Researcher: The target is the regulatory protein RecX from Sphingobacteriaceae: MENSEKKTVKYDKKTALFKVEHYCAYQERAQQEVRNKLYEWGLRPDEVEENISELITTNYLNEERFAQAYVSGKFNIKKWGKIKIKQALKIKKVPEKMILKALNTIDYDDYLKAILVSAEKKSNLIKENDPYKRRNKLITHLMTKGFENNLIMEVLKDNDLY

The starting binder is a nanobody, numbered sequentially rather than by an antibody scheme: QVQLVETGGGLVQAGGSLRLSCAASGSTFSIGFIGWFRQAPGKEREFVATIPWKKDRTYYADSVKGRFTISRDNGKNMVYLQMHSLKPEDTAIYYCAAIDGFEIDEPEKYDYWGQGTQVTVSS

Backbone model:
Amino acid sequence: MENSEKKTVKYDKKTALFKVEHYCAYQERAQQEVRNKLYEWGLRPDEVEENISELITTNYLNEERFAQAYVSGKFNIKKWGKIKIKQALKIKKVPEKMILKALNTIDYDDYLKAILVSAEKKSNLIKENDPYKRRNKLITHLMTKGFENNLIMEVLKDNDLY
Amino acid sequence: QVQLVETGGGLVQAGGSLRLSCAASGSTFSIGFIGWFRQAPGKEREFVATIPWKKDRTYYADSVKGRFTISRDNGKNMVYLQMHSLKPEDTAIYYCAAIDGFEIDEPEKYDYWGQGTQVTVSS
């Protein structure tokens, strides 16, 4: 027997609207995420956009609200820097204006403290003895977390972490 | 892991009212939706009502819309089903159930179930 992949359940527009409301109520969603789910359920493009319009009108879906929740979660919980958060939101097709607005809600002093805390934590784990190699490992780690190189350098200099 | 315990079932005359309660305990942060299913003798479990744990929108089966109201008190980890205008066809075992997902009307998707409470509506 041929490999039969599990088929996605297909819904009409009305049933899909009912189910996608629950999808949005479960968790904040990017608009593209909702669009993809509705396509998965077999809706035609016009039906997808009509359901998205209804979800926006009824406030089940709000991309600005999603962007804010995403930024807050990734910064405060996952300790990501703005570069990584921005890249992830671009992949989710969030408009750049909304991304920048959401990123700007991070308090500047809190952001610098997050760099410092991450730097101190990583510095205590580095086993390298060469000062240049230690500093490079620290900078690389912080850049991988998505922090800006100029802010990393400033925080390290101001706190004698080089 | 979530534990669910129902109370409030009983015998009531047609047209009457009952209020069911569900106490949730354990890892309640993992609840997406919590609500009620029912199972009449010889029938499959059917969706009754649900509410998301973190939002206030409510959802009802067509057969109970306008007669049943679901609510929750997260300070007490309680979910309530207020039933009015009860009919003999509402007779069933009522189960509190919780899902970490959004498929609210699919009983096979629910991970946590209470033991059930009997509601009997006499004609």

Where do they meet?

Modeller: On a mostly helical patch around target His22, Tyr23, Ala25 and Tyr26, flanked by Lys19, Glu28, Trp41 and Tyr60. The binder reaches it with Phe33 in CDR1, Lys55, Arg57 and Tyr59 in CDR2, and Asp100, Phe102, Ile104, Asp105 and Glu106 in CDR3. All structures and binding effects here are computed, not measured.

Researcher: What does Gly101→Pro/Phe102→Asn do?

Modeller: Computed binding goes down. In CDR3, Gly101 grazes target Tyr26, while Phe102 rests against target His22, Tyr23 and Trp41. The variant cannot be placed reliably, perhaps because proline constrains the loop or small, polar asparagine cannot cover those rings.

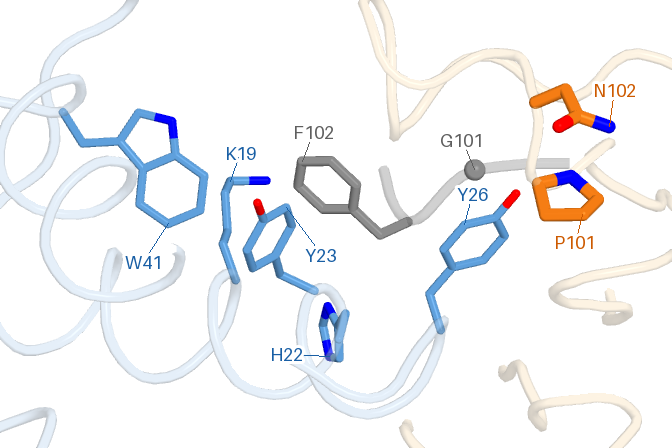
Gly101→Pro/Phe102→Asn overlaid on the parent pose, with old side chains gray, new ones orange, and target residues, including His22, Tyr23 and Trp41, blue. Here and below, any dashes link polar atoms that lie close in one sampled model; the text counts only contacts that most of the models share.

Researcher: And Pro52→Ser/Arg57→Tyr, in CDR2?

Modeller: This step is predicted to be helpful and becomes the parent sequence. Position 52 only brushes target Ala25, before and after. Arg57 hydrogen-bonds to target Tyr60 and the Thr58 backbone; Tyr57 gives up those bonds and lies against target Ala25 and Tyr60. A ring may suit that partly nonpolar surface better, though serine could also relax the loop.

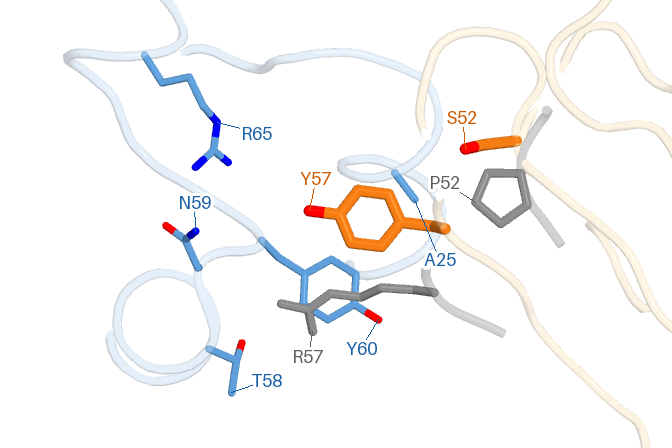
Pro52→Ser/Arg57→Tyr beside target Ala25, Thr58 and Tyr60.

Researcher: How does Ser30→Trp/Ile104→Tyr fare?

Modeller: Computed binding falls sharply. Ser30 in CDR1 has no stable contact, whereas Ile104 in CDR3 leans on target His22. No dependable arrangement emerges afterward; tyrosine may crowd the histidine, but the bulky tryptophan could contribute.

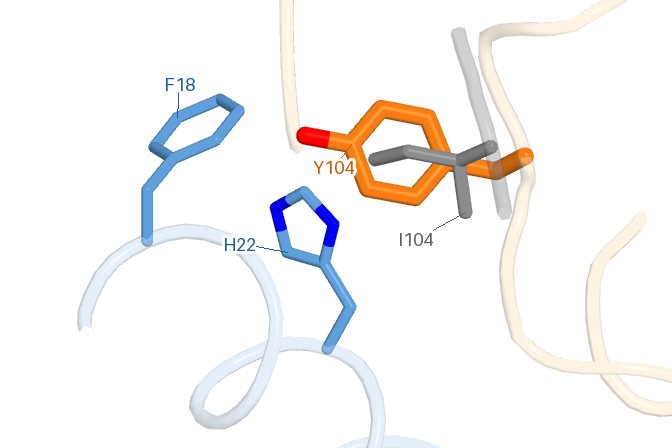
Ile104→Tyr beside target Phe18 and His22.

Researcher: What about Phe33→Ile/Asp105→Tyr?

Modeller: It is predicted to be very harmful. Phe33 covers target Ala25 and Tyr26, and Asp105 forms a salt bridge with target Lys19. The new contacts are uncertain, but losing either the flat ring or the negative charge could explain the drop.

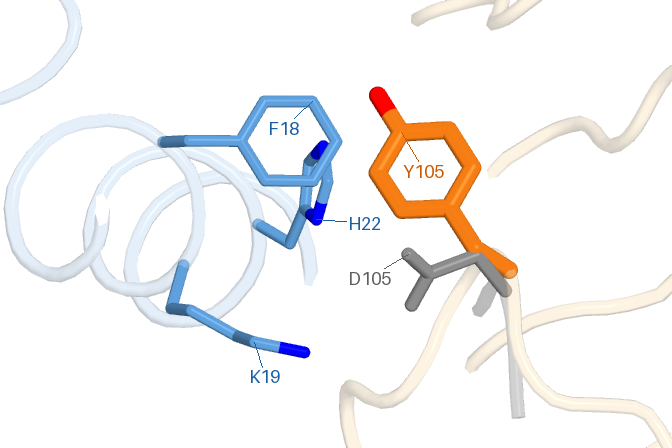
Asp105→Tyr overlaid on the parent pose near target Phe18, Lys19 and His22.

Researcher: And Tyr59→Phe/Ile104→Arg?

Modeller: Modelled binding goes far down, leaving no trustworthy pose. Tyr59 sits against target His22 and hydrogen-bonds to target Tyr60, and phenylalanine lacks the hydroxyl for that bond. Arginine also brings a charge to where Ile104 offers the histidine a nonpolar surface.

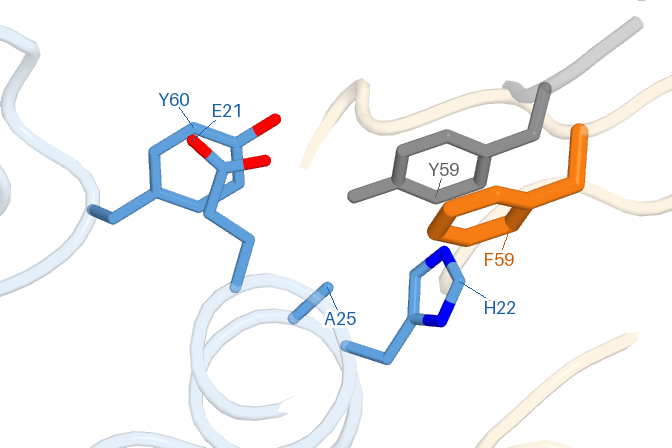
Tyr59→Phe beside target His22 and Tyr60.

Researcher: What happens with Phe33→Trp/Lys54→Glu?

Modeller: A large loss of binding is predicted, with the geometry unresolved. Tryptophan stays aromatic but may be too big for Phe33's place against target Ala25 and Tyr26. Lys54 in CDR2 has no lasting contact, although reversing its charge could still matter.

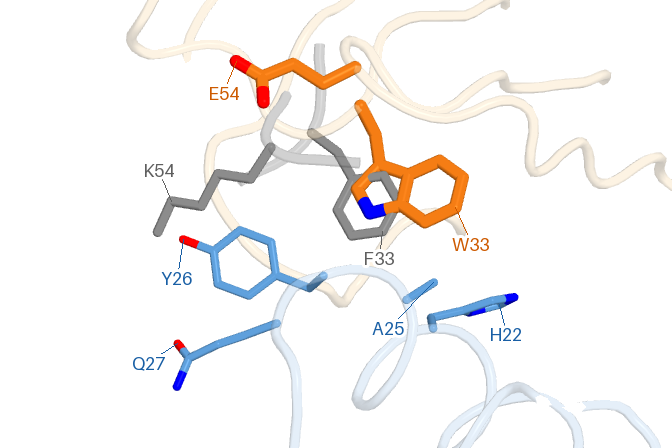
Phe33→Trp/Lys54→Glu beside target Ala25, Tyr26 and Gln27.

Researcher: How about Lys55→Ser/Gly101→Leu?

Modeller: That pair is predicted to be strongly harmful. Lys55 makes a salt bridge with target Glu28, despite the like charge of target Arg65 nearby. The variant's placement is unclear, but serine cannot keep that bridge, and leucine may crowd target Tyr26.

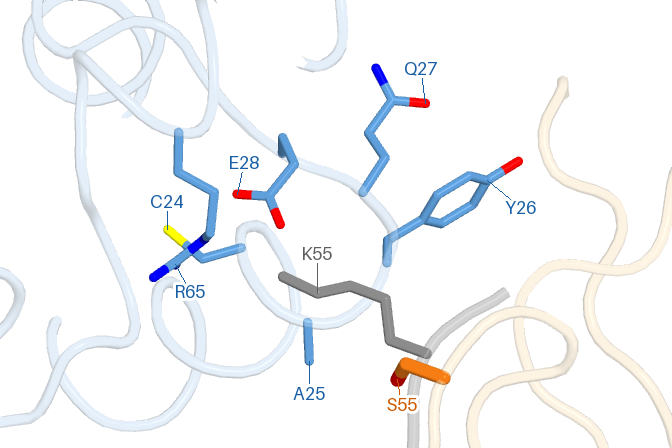
Lys55→Ser overlaid on the parent pose near target Glu28 and Arg65.

Researcher: What does Phe102→Tyr/Glu106→Asn do?

Modeller: Computed binding goes up, and both replacements enter the parent sequence. Tyr102 keeps the contacts with target His22 and Tyr23, and here meets Tyr26 instead of Trp41. Asn106 loses the salt bridge to target Lys19, so that bridge appears dispensable. The new ring may sit better, but neither replacement is tested alone.

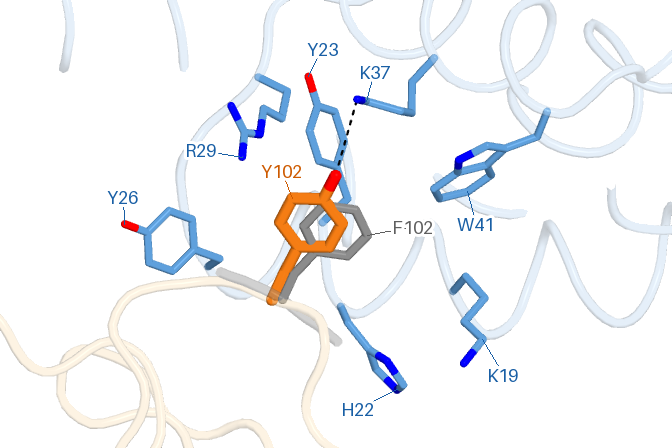
Phe102→Tyr among target His22, Tyr23, Tyr26 and Trp41.

Researcher: And Gly101→Val/Ile104→Leu?

Modeller: Predicted binding drops steeply, with no reliable structure. Valine adds a branched side chain beside target Tyr26 and restricts the backbone. Leucine keeps Ile104's size and nonpolar character but branches differently, which might spoil the fit against target His22.

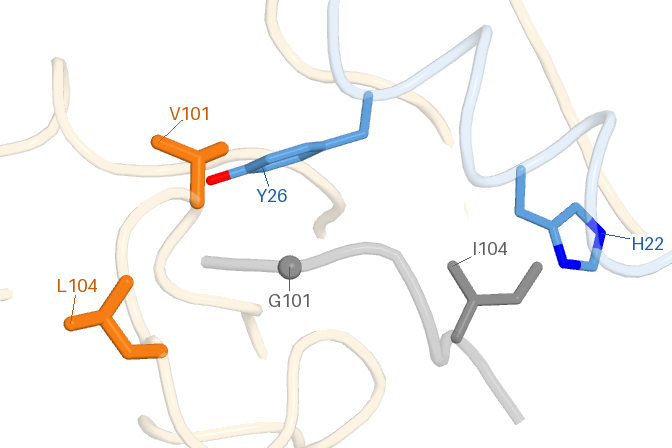
Gly101→Val/Ile104→Leu overlaid on the parent pose near target His22 and Tyr26.

Researcher: What comes of Gly32→Val/Tyr59→Asn?

Modeller: The step is predicted to be very harmful. Gly32 in CDR1 skims target Tyr26, where valine may lack room. Asparagine is probably too short to span target His22 and Tyr60 as Tyr59 does, though its contacts cannot be assigned.

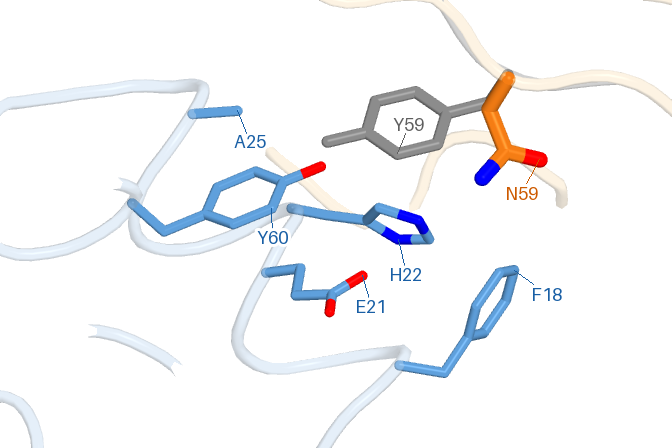
Tyr59→Asn overlaid on the parent pose near target His22 and Tyr60.

Researcher: How does Phe33→Ile/Gly101→Ile fare?

Modeller: Computed binding goes down heavily, and no convincing pose remains. Both original residues border target Tyr26, Phe33 closely and Gly101 lightly. Removing a ring at one position while adding bulk at the other plausibly distorts the space that receives it.

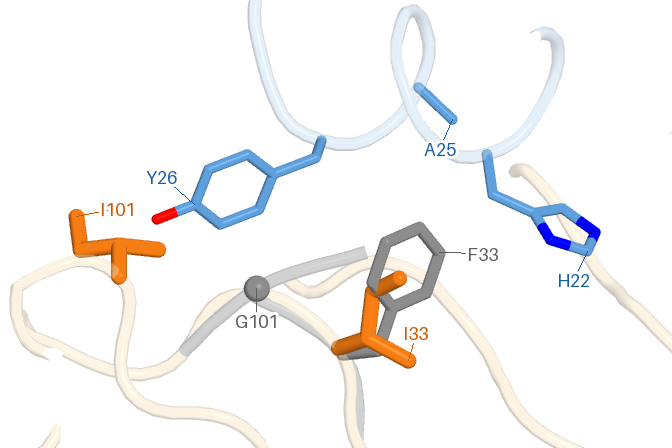
Phe33→Ile/Gly101→Ile overlaid on the parent pose near target Ala25 and Tyr26.

Researcher: And Gly101→Tyr/Ile104→Ser?

Modeller: The prediction is a large fall in binding. Tyrosine puts a big ring where glycine just reaches target Tyr26, and serine removes most of the nonpolar surface facing target His22. Either could explain why the variant finds no settled position.

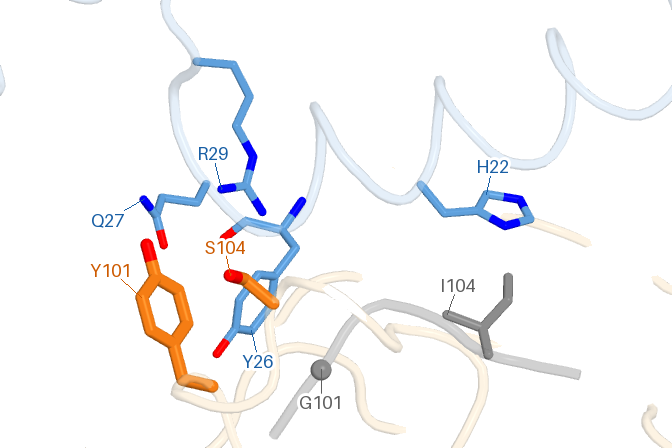
Gly101→Tyr/Ile104→Ser overlaid on the parent pose near target His22 and Tyr26.

Researcher: What about Tyr59→Glu/Ile104→Thr?

Modeller: It is predicted to be severely harmful. Tyr59 and Ile104 both press on target His22, and both become smaller and more polar. Glutamate might also be repelled by target Glu21, but the pose is too uncertain to tell.

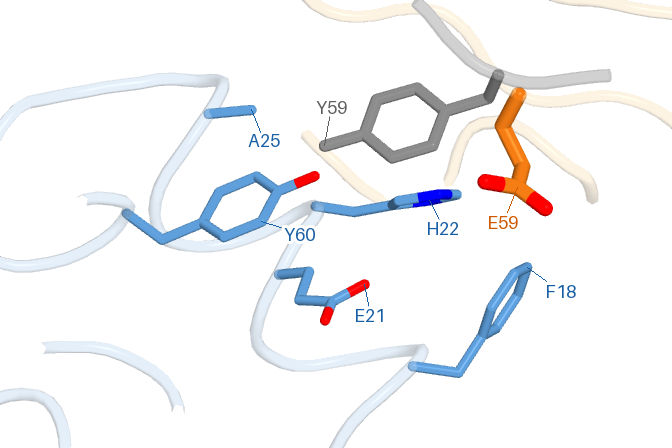
Tyr59→Glu beside target Glu21, His22 and Tyr60.

Researcher: What happens with Lys55→Arg/Asp56→Gly?

Modeller: Modelled binding goes up, making this the parent sequence. In CDR2, Arg55 keeps the salt bridge to target Glu28, adds hydrogen bonds to the backbone of target Cys24 and Tyr60, and lies along target Ala25, Gln27 and Glu28. Its broad guanidinium group seems to suit this spot, even with target Arg65 still close. Position 56 has no steady contact either way, but glycine may help the loop adjust.

Elsewhere, Ser52 and Tyr59 settle against target Ala25, with Ser52 hydrogen-bonding to its backbone. Tyr102 leaves target Tyr26, and Asp105 loses its bridge to target Lys19.

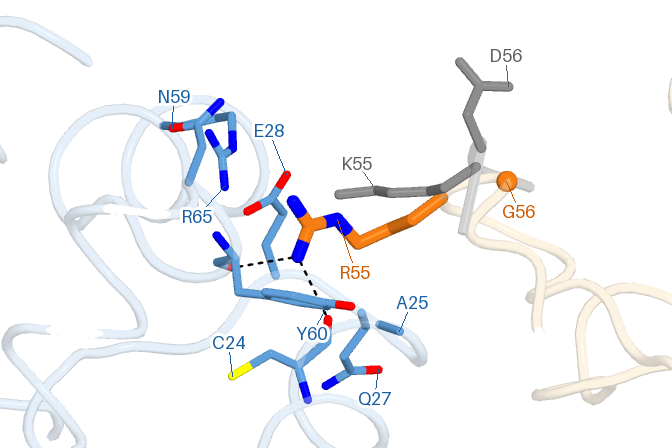
Lys55→Arg/Asp56→Gly beside target Cys24, Glu28, Tyr60 and Arg65.

Researcher: And Ser30→Ala/Ser52→Glu?

Modeller: Computed binding falls a long way, with no credible placement. Ser30 only grazes target Tyr26, while Ser52 fits closely against target Ala25. A longer, charged glutamate probably cannot keep that fit or the backbone hydrogen bond, making it the likelier cause.

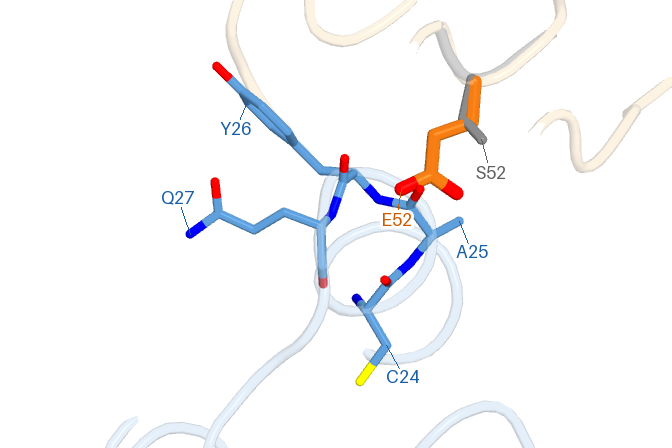
Ser52→Glu overlaid on the parent pose near target Ala25 and Tyr26.

Researcher: How about Arg55→Ile/Gly101→Phe?

Modeller: This is predicted to be highly harmful. Isoleucine can supply neither Arg55's bridge to target Glu28 nor its hydrogen bonds to the target backbone. Phenylalanine may also crowd target Tyr26, though the new contacts are undetermined.

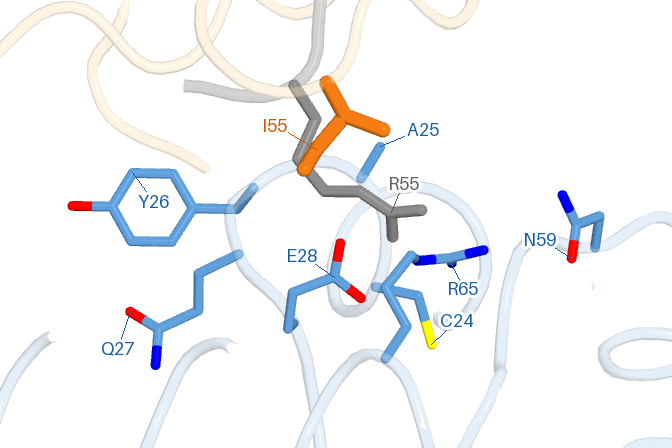
Arg55→Ile beside target Cys24, Gln27 and Glu28.

Researcher: What does Tyr102→Leu/Ile104→Asp do?

Modeller: Predicted binding goes down sharply. Tyr102 touches target His22, Tyr23 and Trp41, but Leu102 retains only Tyr23, and Asp104 loses contact with target His22. Tyr59 also loses its packing against target Ala25 and its bond to target Tyr60, suggesting that loosening CDR3 unsettles CDR2.

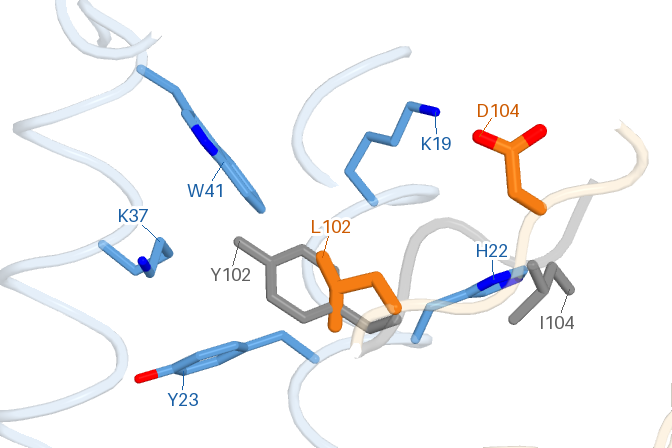
Tyr102→Leu/Ile104→Asp beside target His22, Tyr23 and Trp41.

Researcher: And Ile31→Met/Lys54→Gln?

Modeller: It is predicted to be harmful. Position 31 in CDR1 brushes target Tyr26 before and after. Lys54 lightly touches target Tyr26 and Gln27, and Gln54 only Tyr26. These marginal contacts do not explain the loss.

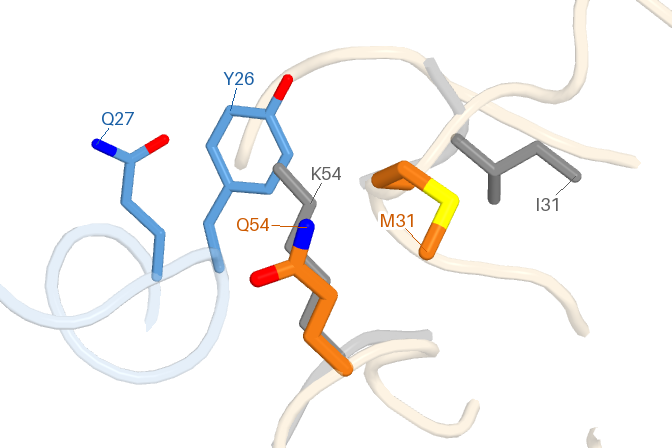
Ile31→Met/Lys54→Gln beside target Tyr26 and Gln27.

Researcher: Which design comes out best?

Modeller: The one carrying Pro52→Ser/Lys55→Arg/Asp56→Gly/Arg57→Tyr/Phe102→Tyr/Glu106→Asn. Its computed binding is far better than the starting design's, with moderate confidence in the interface. Its sequence is: QVQLVETGGGLVQAGGSLRLSCAASGSTFSIGFIGWFRQAPGKEREFVATISWKRGYTYYADSVKGRFTISRDNGKNMVYLQMHSLKPEDTAIYYCAAIDGYEIDNPEKYDYWGQGTQVTVSS

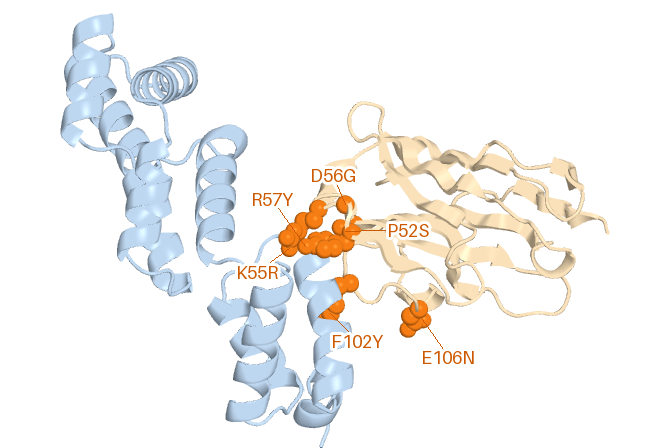
The final complex, with the target pale blue, the binder pale orange and side chains that differ from the start as orange spheres.

Researcher: So what does this target want from a binder?

Modeller: The predictions favor aromatic and nonpolar cover for its exposed helix: Phe33 over target His22, Ala25 and Tyr26, Tyr102 against target His22, Tyr23 and Trp41, and Ile104 on target His22. Asp100, never varied, adds a hydrogen bond to target Tyr26.

In CDR2, they favor a small serine at 52 beside target Ala25, arginine at 55 to engage target Glu28 and nearby backbone, and tyrosines at 57 and 59 around target Ala25 and Tyr60. Salt bridges to target Lys19 appear optional.

They disfavor adding a side chain at Gly101, changing Phe33, Tyr59 or Ile104, putting glutamate at 52, and removing the charge at 55 or the ring at 102. Because every replacement comes paired with another, each preference remains an inference.